# Working through a nanobody interface on a DUF1902 protein

The target was a DUF1902 domain-containing protein from Streptosporangiaceae, possibly just one domain of it. Its site combined a helix, acidic at one end and hydrophobic at the other, with a neighboring strand and loops.

Target sequence: MTAHRLTFKVTRSRALDTGEDVWVALAVGAPGSVSGESLAELVEEVEAVKHFCLGLPKETPVSVEYVYELPGLPQDVLTSYRRERAHLDESARAIAVRLREAGLSERDSAMLLDVPESRTDLLERSA

Starting nanobody (VHH): QVQLQESGGGLVQAGGSLRLSCAASGNTNRFSVMGWYRQAPGKEREFVAAILSGGETYYADSVKGRFTISRDNAKNTVYLQMNSLKPEDTAVYYCASRAFKYWGQGTQVTVSS

This is the structural model for those sequences.
Amino acid sequence: MTAHRLTFKVTRSRALDTGEDVWVALAVGAPGSVSGESLAELVEEVEAVKHFCLGLPKETPVSVEYVYELPGLPQDVLTSYRRERAHLDESARAIAVRLREAGLSERDSAMLLDVPESRTDLLERSA
Amino acid sequence: QVQLQESGGGLVQAGGSLRLSCAASGNTNRFSVMGWYRQAPGKEREFVAAILSGGETYYADSVKGRFTISRDNAKNTVYLQMNSLKPEDTAVYYCASRAFKYWGQGTQVTVSS
């Protein structure tokens, strides 16, 4: 079974008619480009069209990968930062489980992990 | 705020043609995805066609070869050329924009046999 993945190359561009800076995402290895005034809007545009770009039914799971190309920022620096943060968060979640098993409150656990109590995603407190 | 106004609907005989228009106004992103959906009585709204900012077009299988989506960036307008219309194409047609989050009020297309 083939995992469906789609990479978008993301850049900043200047709209020729308005002079506004916009985010542009260009699909790699498939047709399709979208834009947005913010990264949040751009991501929404990408998620709305990813199945069209691959010619897949809307129900098919598709994983999107973003590669950001910004002047003065080497491509791998942001990627490495995000990876290290994800690993740290995973470790924090594992430690939080142990602290809870030891009987600690979420407040004390947050203090030991040096994270805000608002990081419920790390403390395993869910909605 | 994006406002979408459809026009061009009406009554047409089977085999005929119609051209729908959707004018976008307000805080528009000219490069956003735009598309058409339709809803027949008692049915769920279904996808018809989409056009991406780069010009790529996509169609539902039921309309491929008969319908053509296009856009005029200077007018902030998207069009749906509908040829070889069938009674099954009878529906309210909706324009959608900006990740399909904004919708017009719809225009009725009725195809008589």
């Amino acid at each position: 079974m083939t995992a469906h993945r789609l990479t978008f190359k993301v850049t900043r561009s200047r709209a020729l008619d308005t002079g506004e800076d916009v985010w542009v995402a260009l699909a790699v290895g498939a047709p399709g480009s979208v834009s947005g005034e913010s990264l949040a809007e751009l991501v929404e545009e990408v998620e709305a069209v990813k199945h069209f770009c691959l010619g897949l039914p809307k129900e098919t799971p598709v994983s999107v990968e973003y590669v950001y190309e910004l002047p003065g920022l080497p491509q791998d620096v942001l990627t490495s930062y995000r990876r290290e943060r994800a690993h740290l968060d995973e470790s924090a979640r594992a430690i939080a489980v142990r602290l809870r098993e030891a009987g600690l409150s979420e407040r004390d656990s947050a203090m030991l992990l040096d994270v805000p109590e608002s990081r419920t995603d790390l403390l395993e407190r869910s909605a | 705020q994006v406002q979408l106004q459809e026009s061009g609907g009406g009554l047409v005989q089977a085999g005929g043609s119609l051209r729908l228009s959707c004018a976008a106004s307000g805080n528009t992103n000219r490069f956003s995805v735009m598309g058409w959906y339709r809803q027949a009585p008692g049915k769920e709204r279904e996808f018809v066609a989409a056009i991406l900012s780069g010009g790529e077009t996509y169609y539902a299988d039921s309309v491929k070869g008969r319908f053509t989506i296009s856009r005029d960036n200077a007018k902030n307008t998207v069009y749906l050329q509908m040829n070889s219309l069938k009674p099954e194409d009878t529906a309210v047609y909706y324009c959608a924009s900006r990740a399909f989050k904004y919708w017009g009020q719809g225009t009725q297309v009725t195809v008589s046999s």

Numbering runs sequentially along each chain rather than following an antibody scheme. Nothing here was measured: all structures and binding effects were computational predictions. Each variant was built on the running best, initially the starting nanobody, and compared with it.

## The helix and the adjacent strand

The first substitution was V33T in CDR1, where the valine packed on target V49 and hydrogen bonded to target E45 through its backbone. The predicted binding verdict was neutral, so the starting design stayed. Threonine, similar in shape, kept both contacts and added a side-chain hydrogen bond to E45, while binder S53 lost its bond to the strand. The polar gain may simply have been offset.

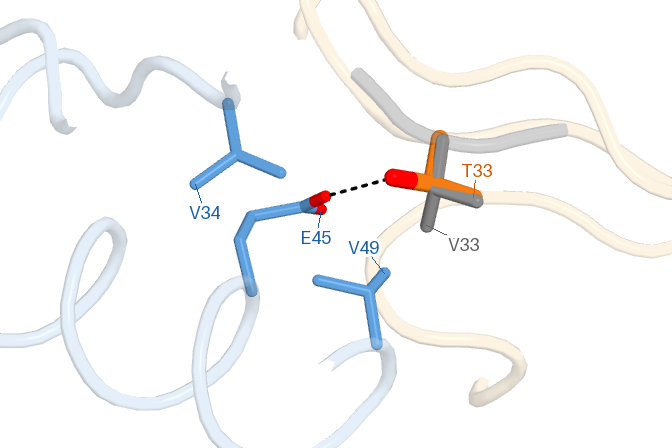
V33T near target V34, E45 and V49, with the old side chain gray, the new one orange and target residues blue. Throughout, dashed lines are the polar contacts of just the one model drawn; the discussion ignores those that don't recur across predictions.

Next came S53L+G54S+A99L. In CDR2, S53 and G54 hydrogen bonded to target S33, while A99 in CDR3 lay against target E44 and E45, its backbone bonding to E45. With these substitutions, the binder was predicted to bind far worse. No reliable pose emerged. Leucine may have crowded the helix at position 99, though either CDR2 change could have contributed.

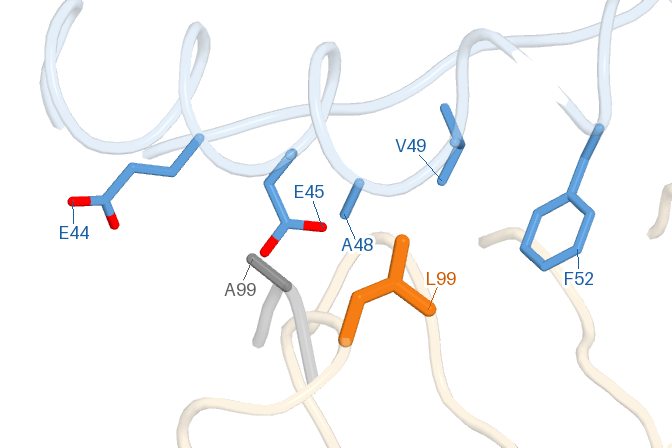
A99L overlaid on the earlier pose, near target E44, E45 and A48.

F31Y+L52K+S53K altered F31 in CDR1, which rested on target S35, along with CDR2's L52, packed on target G32 and V49, and the strand-bonding S53. Predicted affinity fell sharply relative to the running best, and the model could not settle on a complex. Burying a lysine charge against V49 was a plausible cost, but it was not tested separately.

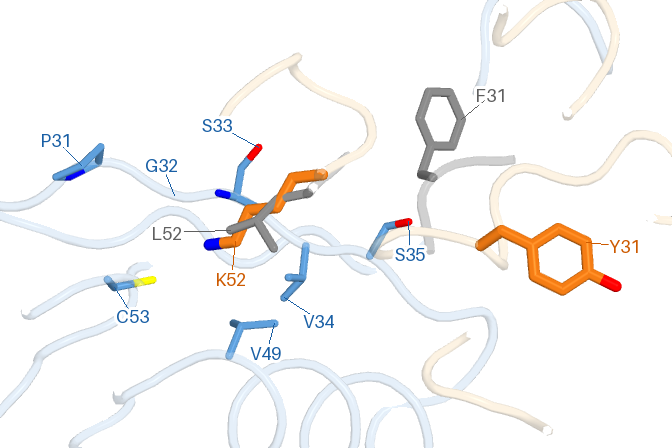
L52K and F31Y overlaid on the earlier pose, near target G32, S35 and V49.

S53T+F100L+K101L paired another change at S53 with two in CDR3, where F100 packed on target A48 and F52 and K101 formed a salt bridge with target E44. The computed verdict was strongly unfavorable, with no dependable pose. Losing an aromatic ring and a complementary charge together could have weakened the hold on the helix.

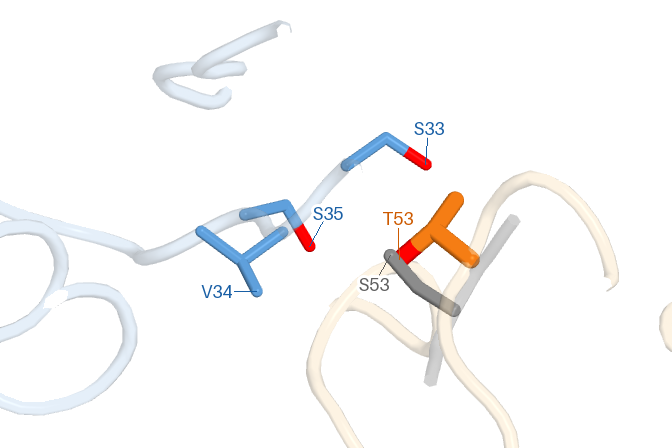
S53T beside target S33, V34 and S35.

## CDR2 and the hydrophobic patch

Y58L replaced a CDR2 tyrosine that leaned on target F52. Once it was made, the binder was expected to bind much worse, and its placement became uncertain. Leucine is hydrophobic too, so the result suggested that the broad, flat ring mattered here.

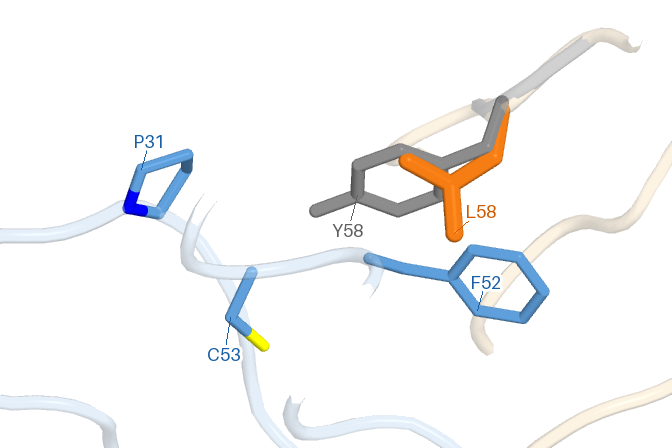
Y58L overlaid on the earlier pose, near target P31, F52 and C53.

In N29S+L52D+S53L, the outgoing CDR1 asparagine only grazed target S35, whereas L52 covered target G32 and V49 and S53 bonded to the strand backbone. Modelled affinity dropped steeply, leaving no trustworthy complex. Aspartate seemed the likeliest culprit, since it would bring negative charge to a nonpolar spot on an already acidic site, but the three effects could not be separated.

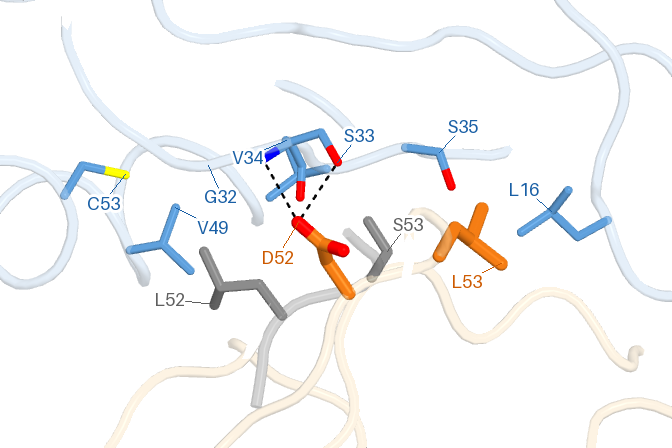
L52D and S53L near target G32, S33, S35 and V49.

L52T+Y58F+K101R changed the binder residues touching target G32 and V49, target F52, and target E44, respectively. The predicted verdict was heavily unfavorable, and no convincing pose was found. The ring at 58 and the charge at 101 were both preserved, which cast suspicion on the shorter, more polar threonine without proving it responsible.

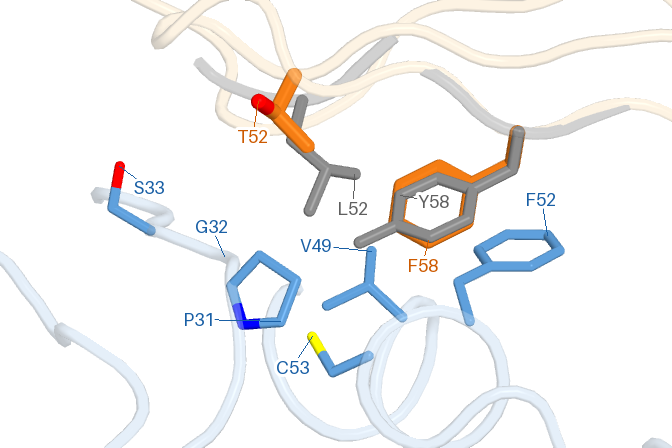
L52T and Y58F overlaid on the earlier pose, near target G32, V49 and F52.

## The outer contacts of the CDRs

A99H replaced the small CDR3 residue nestled against target E44 and E45. With histidine there, the binder was predicted to bind far worse and had no well-defined position. As with the earlier leucine, the side chain was probably too large for a spot where the backbone approached the helix closely.

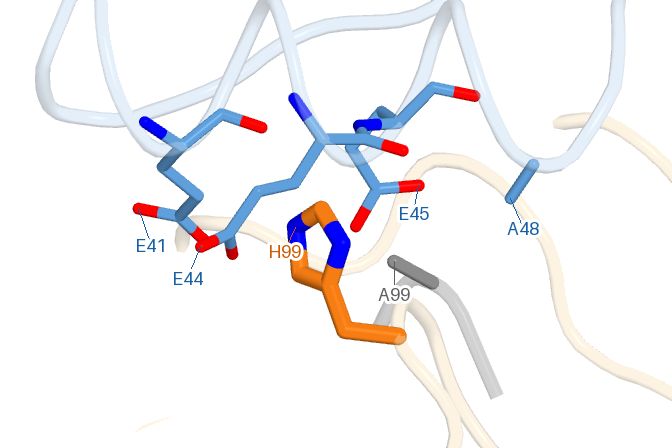
A99H overlaid on the earlier pose, near target E41, E44, E45 and A48.

R30G removed the CDR1 arginine that formed a salt bridge with target D17. Computed affinity decreased greatly, and the pose was no longer reliable. The loss of a positive charge facing an acidic surface could explain this, as could the extra flexibility glycine gives a loop.

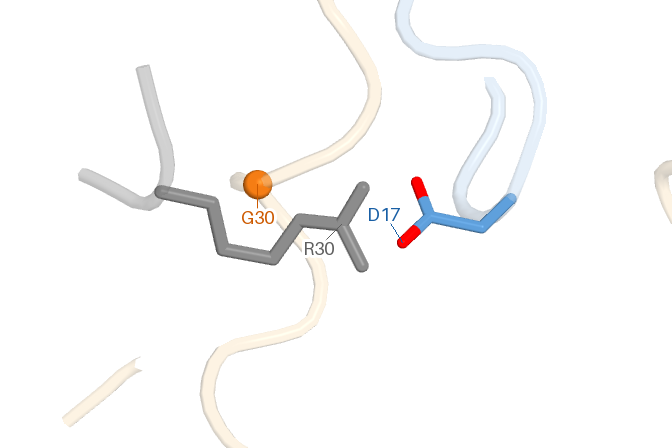
R30G near target D17.

F100I exchanged the CDR3 ring lying on target A48 and F52 for a branched aliphatic side chain. The predicted verdict was strongly unfavorable, with no credible complex. Because this substitution stood alone, it supported the idea that position 100 needed phenylalanine's shape and reach as well as its hydrophobicity.

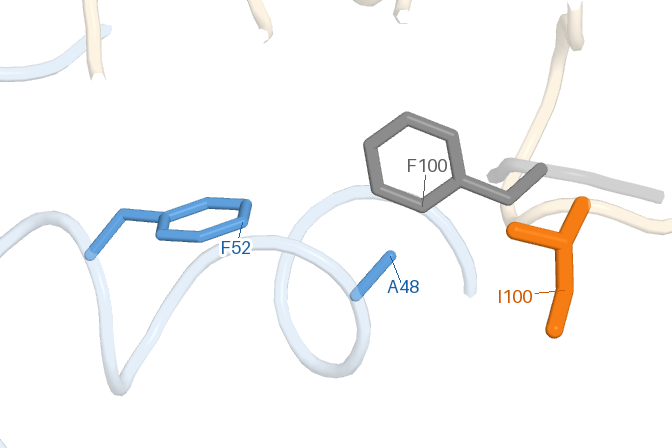
F100I overlaid on the earlier pose, near target A48 and F52.

V33A+E56S+F100S shortened a side chain in each CDR. V33 had touched target E45 and V49, E56 had packed on target P31 and G32 and bonded to the G32 backbone, and F100 had covered target A48 and F52. This binder was expected to bind much worse and could not be placed with confidence. Too much packing surface was probably lost, with F100S a natural suspect given the isoleucine result.

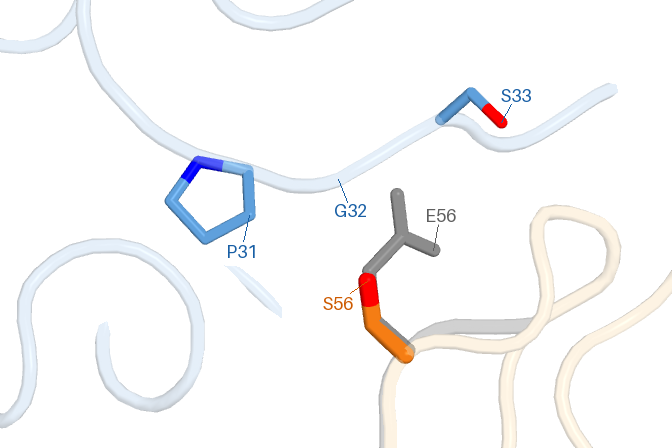
E56S overlaid on the earlier pose, near target P31, G32 and S33.

## CDR1 and CDR2 across the site

S32G+V33T+Y58F combined two CDR1 substitutions with one in CDR2. Binder S32 had brushed target S35 and E45, V33 had contacted target E45 and V49, and Y58 had packed on target F52. Predicted affinity increased, and this variant became the running best.

Binder F58 now reached target P31 and C53 as well as F52, and T33 again added its hydrogen bond to E45. The new glycine only skimmed E45. Nearby, binder E56 gained a bond to target S33 but left P31, and S53 lost its bond to S33. Dropping the tyrosine hydroxyl may have let the ring settle into the nonpolar patch. Still, V33T alone had been neutral and Y58F had appeared in a poor variant, so the credit belonged to the combination.

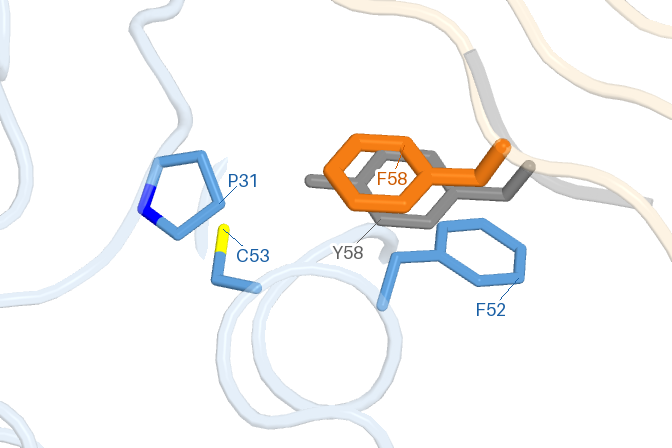
Y58F near target P31, F52 and C53.

L52Y replaced the CDR2 leucine, which now packed on target G32, V34 and V49. The computed verdict was very unfavorable, and no reliable pose remained. Tyrosine was probably too bulky for this space between strand and helix. Together with the lysine, aspartate and threonine variants, it pointed to a need for a nonpolar side chain of about leucine's size.

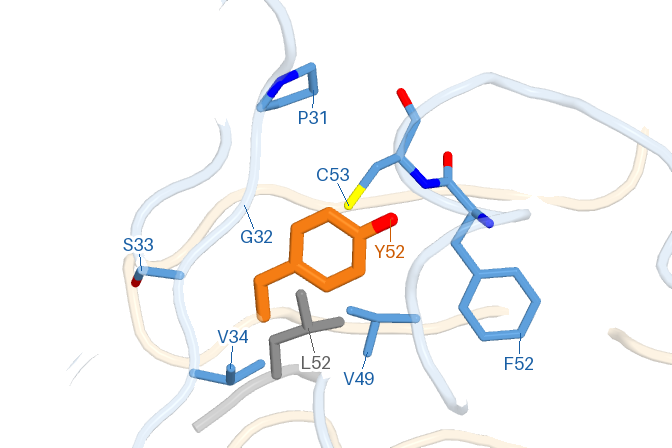
L52Y near target G32, V34 and V49.

M34S changed a CDR1 methionine that had no persistent contact with the target. With this substitution, the binder was predicted to bind better, and it became the new running best. The serine made no lasting contact either. Elsewhere, binder S53 gained a hydrogen bond to target E45, while A99 lost its packing on target E44 and its backbone bond to E45. Position 34 usually points into a nanobody's core, so the loops may have shifted, but the contacts did not clearly explain the gain.

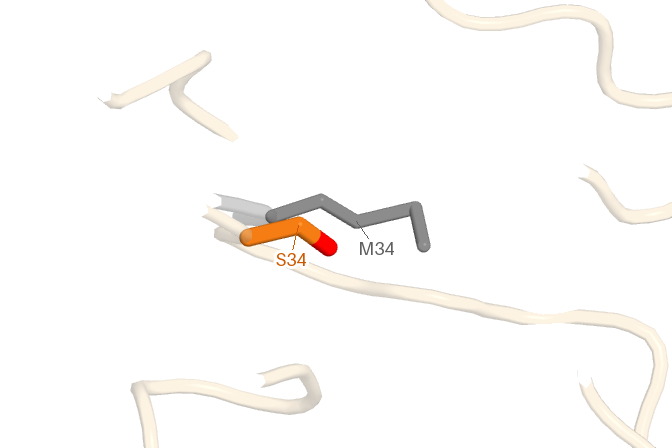
M34S, with no target residue close enough to be drawn.

## CDR2 along the strand edge

E56Q neutralized a CDR2 glutamate that packed on target G32 and S33 and hydrogen bonded to both the backbone and side chain of S33. Predicted affinity was about maintained, and the substitution was not carried forward. Glutamine kept the G32 packing and the bond to the S33 backbone but lost the rest, suggesting that the charge itself contributed little.

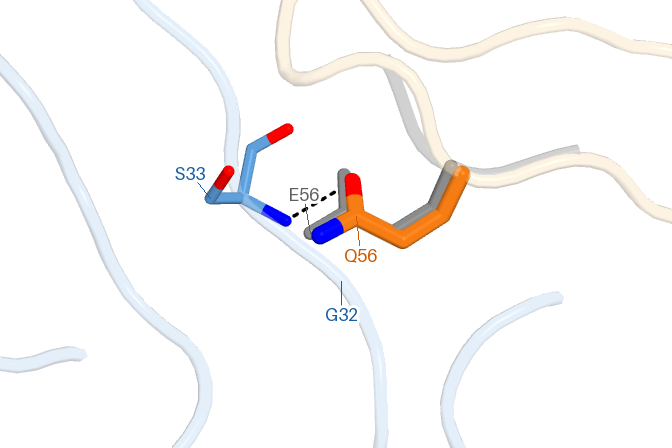
E56Q beside target G32 and S33.

S53Y replaced a serine that by now hydrogen bonded to target E45 and the backbone of target S35. The modelled verdict was neutral, so the running best was unchanged. Tyrosine packed on target V24, V34 and S35 and bonded to the backbones of target L16 and S33. However, the serine's bonds were gone, and binder R30, E56 and F58 each lost some packing. There was apparently room for a ring, with gains and losses roughly cancelling.

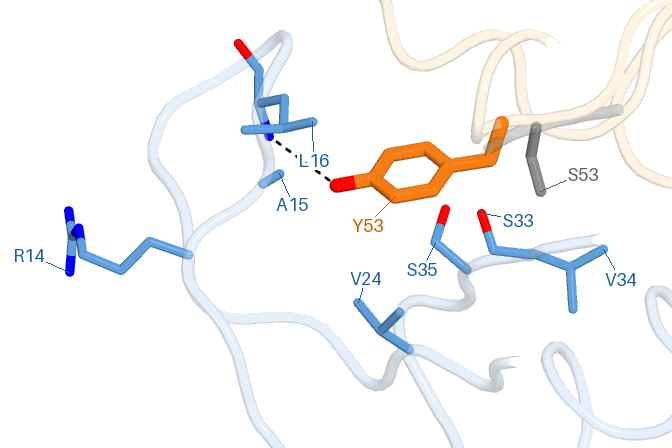
S53Y near target L16, V24, V34 and S35.

G32H+L52G+G54R altered binder G32, which skimmed target E45, L52, which packed on target G32, V34 and V49, and G54, which paired backbone to backbone with target S33. With these substitutions, the binder was predicted to bind far worse. H32 hydrogen bonded to E45, and R54 spread over target V24 and the strand, but the backbone pairing was lost and glycine at 52 made no stable contact. The new peripheral contacts probably could not make up for the missing leucine, although no substitution was isolated.

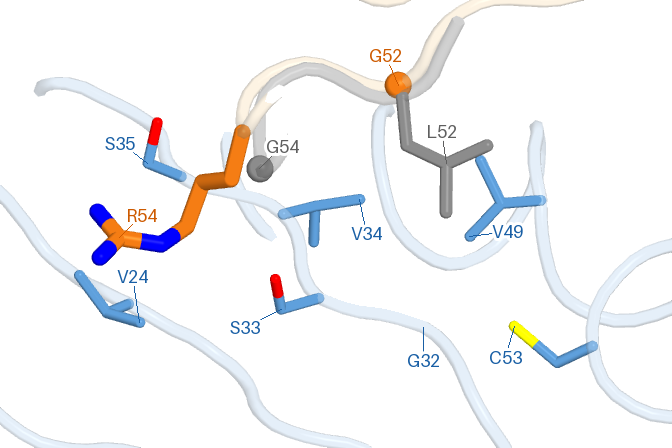
G54R and L52G near target V24, S33, V34 and V49.

## What this target wants from a binder

The best design overall carried S32G+V33T+M34S+Y58F. It was predicted to bind far better than the starting nanobody, with a confidently modelled interface.

Final nanobody: QVQLQESGGGLVQAGGSLRLSCAASGNTNRFGTSGWYRQAPGKEREFVAAILSGGETFYADSVKGRFTISRDNAKNTVYLQMNSLKPEDTAVYYCASRAFKYWGQGTQVTVSS

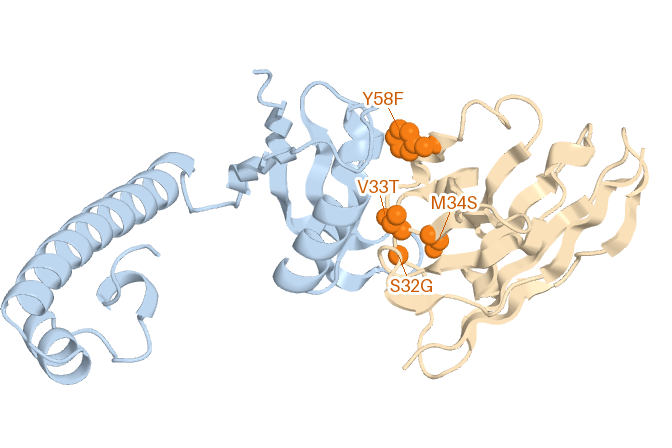
The final complex, with the target pale blue, the binder pale orange and side chains that differ from the start shown as orange spheres.

The predictions favored close nonpolar packing at the hydrophobic end of the helix. Aromatic rings at binder 58 and 100 met target F52, supported by binder F47 and A50, while binder L52 fitted against target G32, V34 and V49.

At the acidic end, they favored positive charges and hydrogen-bond donors. In the final model, binder R30 paired with target E41, having started at D17, and binder K101 paired with target E44. Binder T33 and S53 both bonded to target E45. Along the strand, binder G54 and E56 bonded to target S33, and there was some latitude, with glutamine tolerated at 56 and tyrosine at 53. Small residues at binder 32 and 34 accompanied the gains, probably acting indirectly.

The predictions argued against aliphatic replacements for the rings at binder 58 and 100, extra bulk at 99, and removal of the arginine at 30. They also favored leaving L52 alone, since every variant that changed it fared far worse.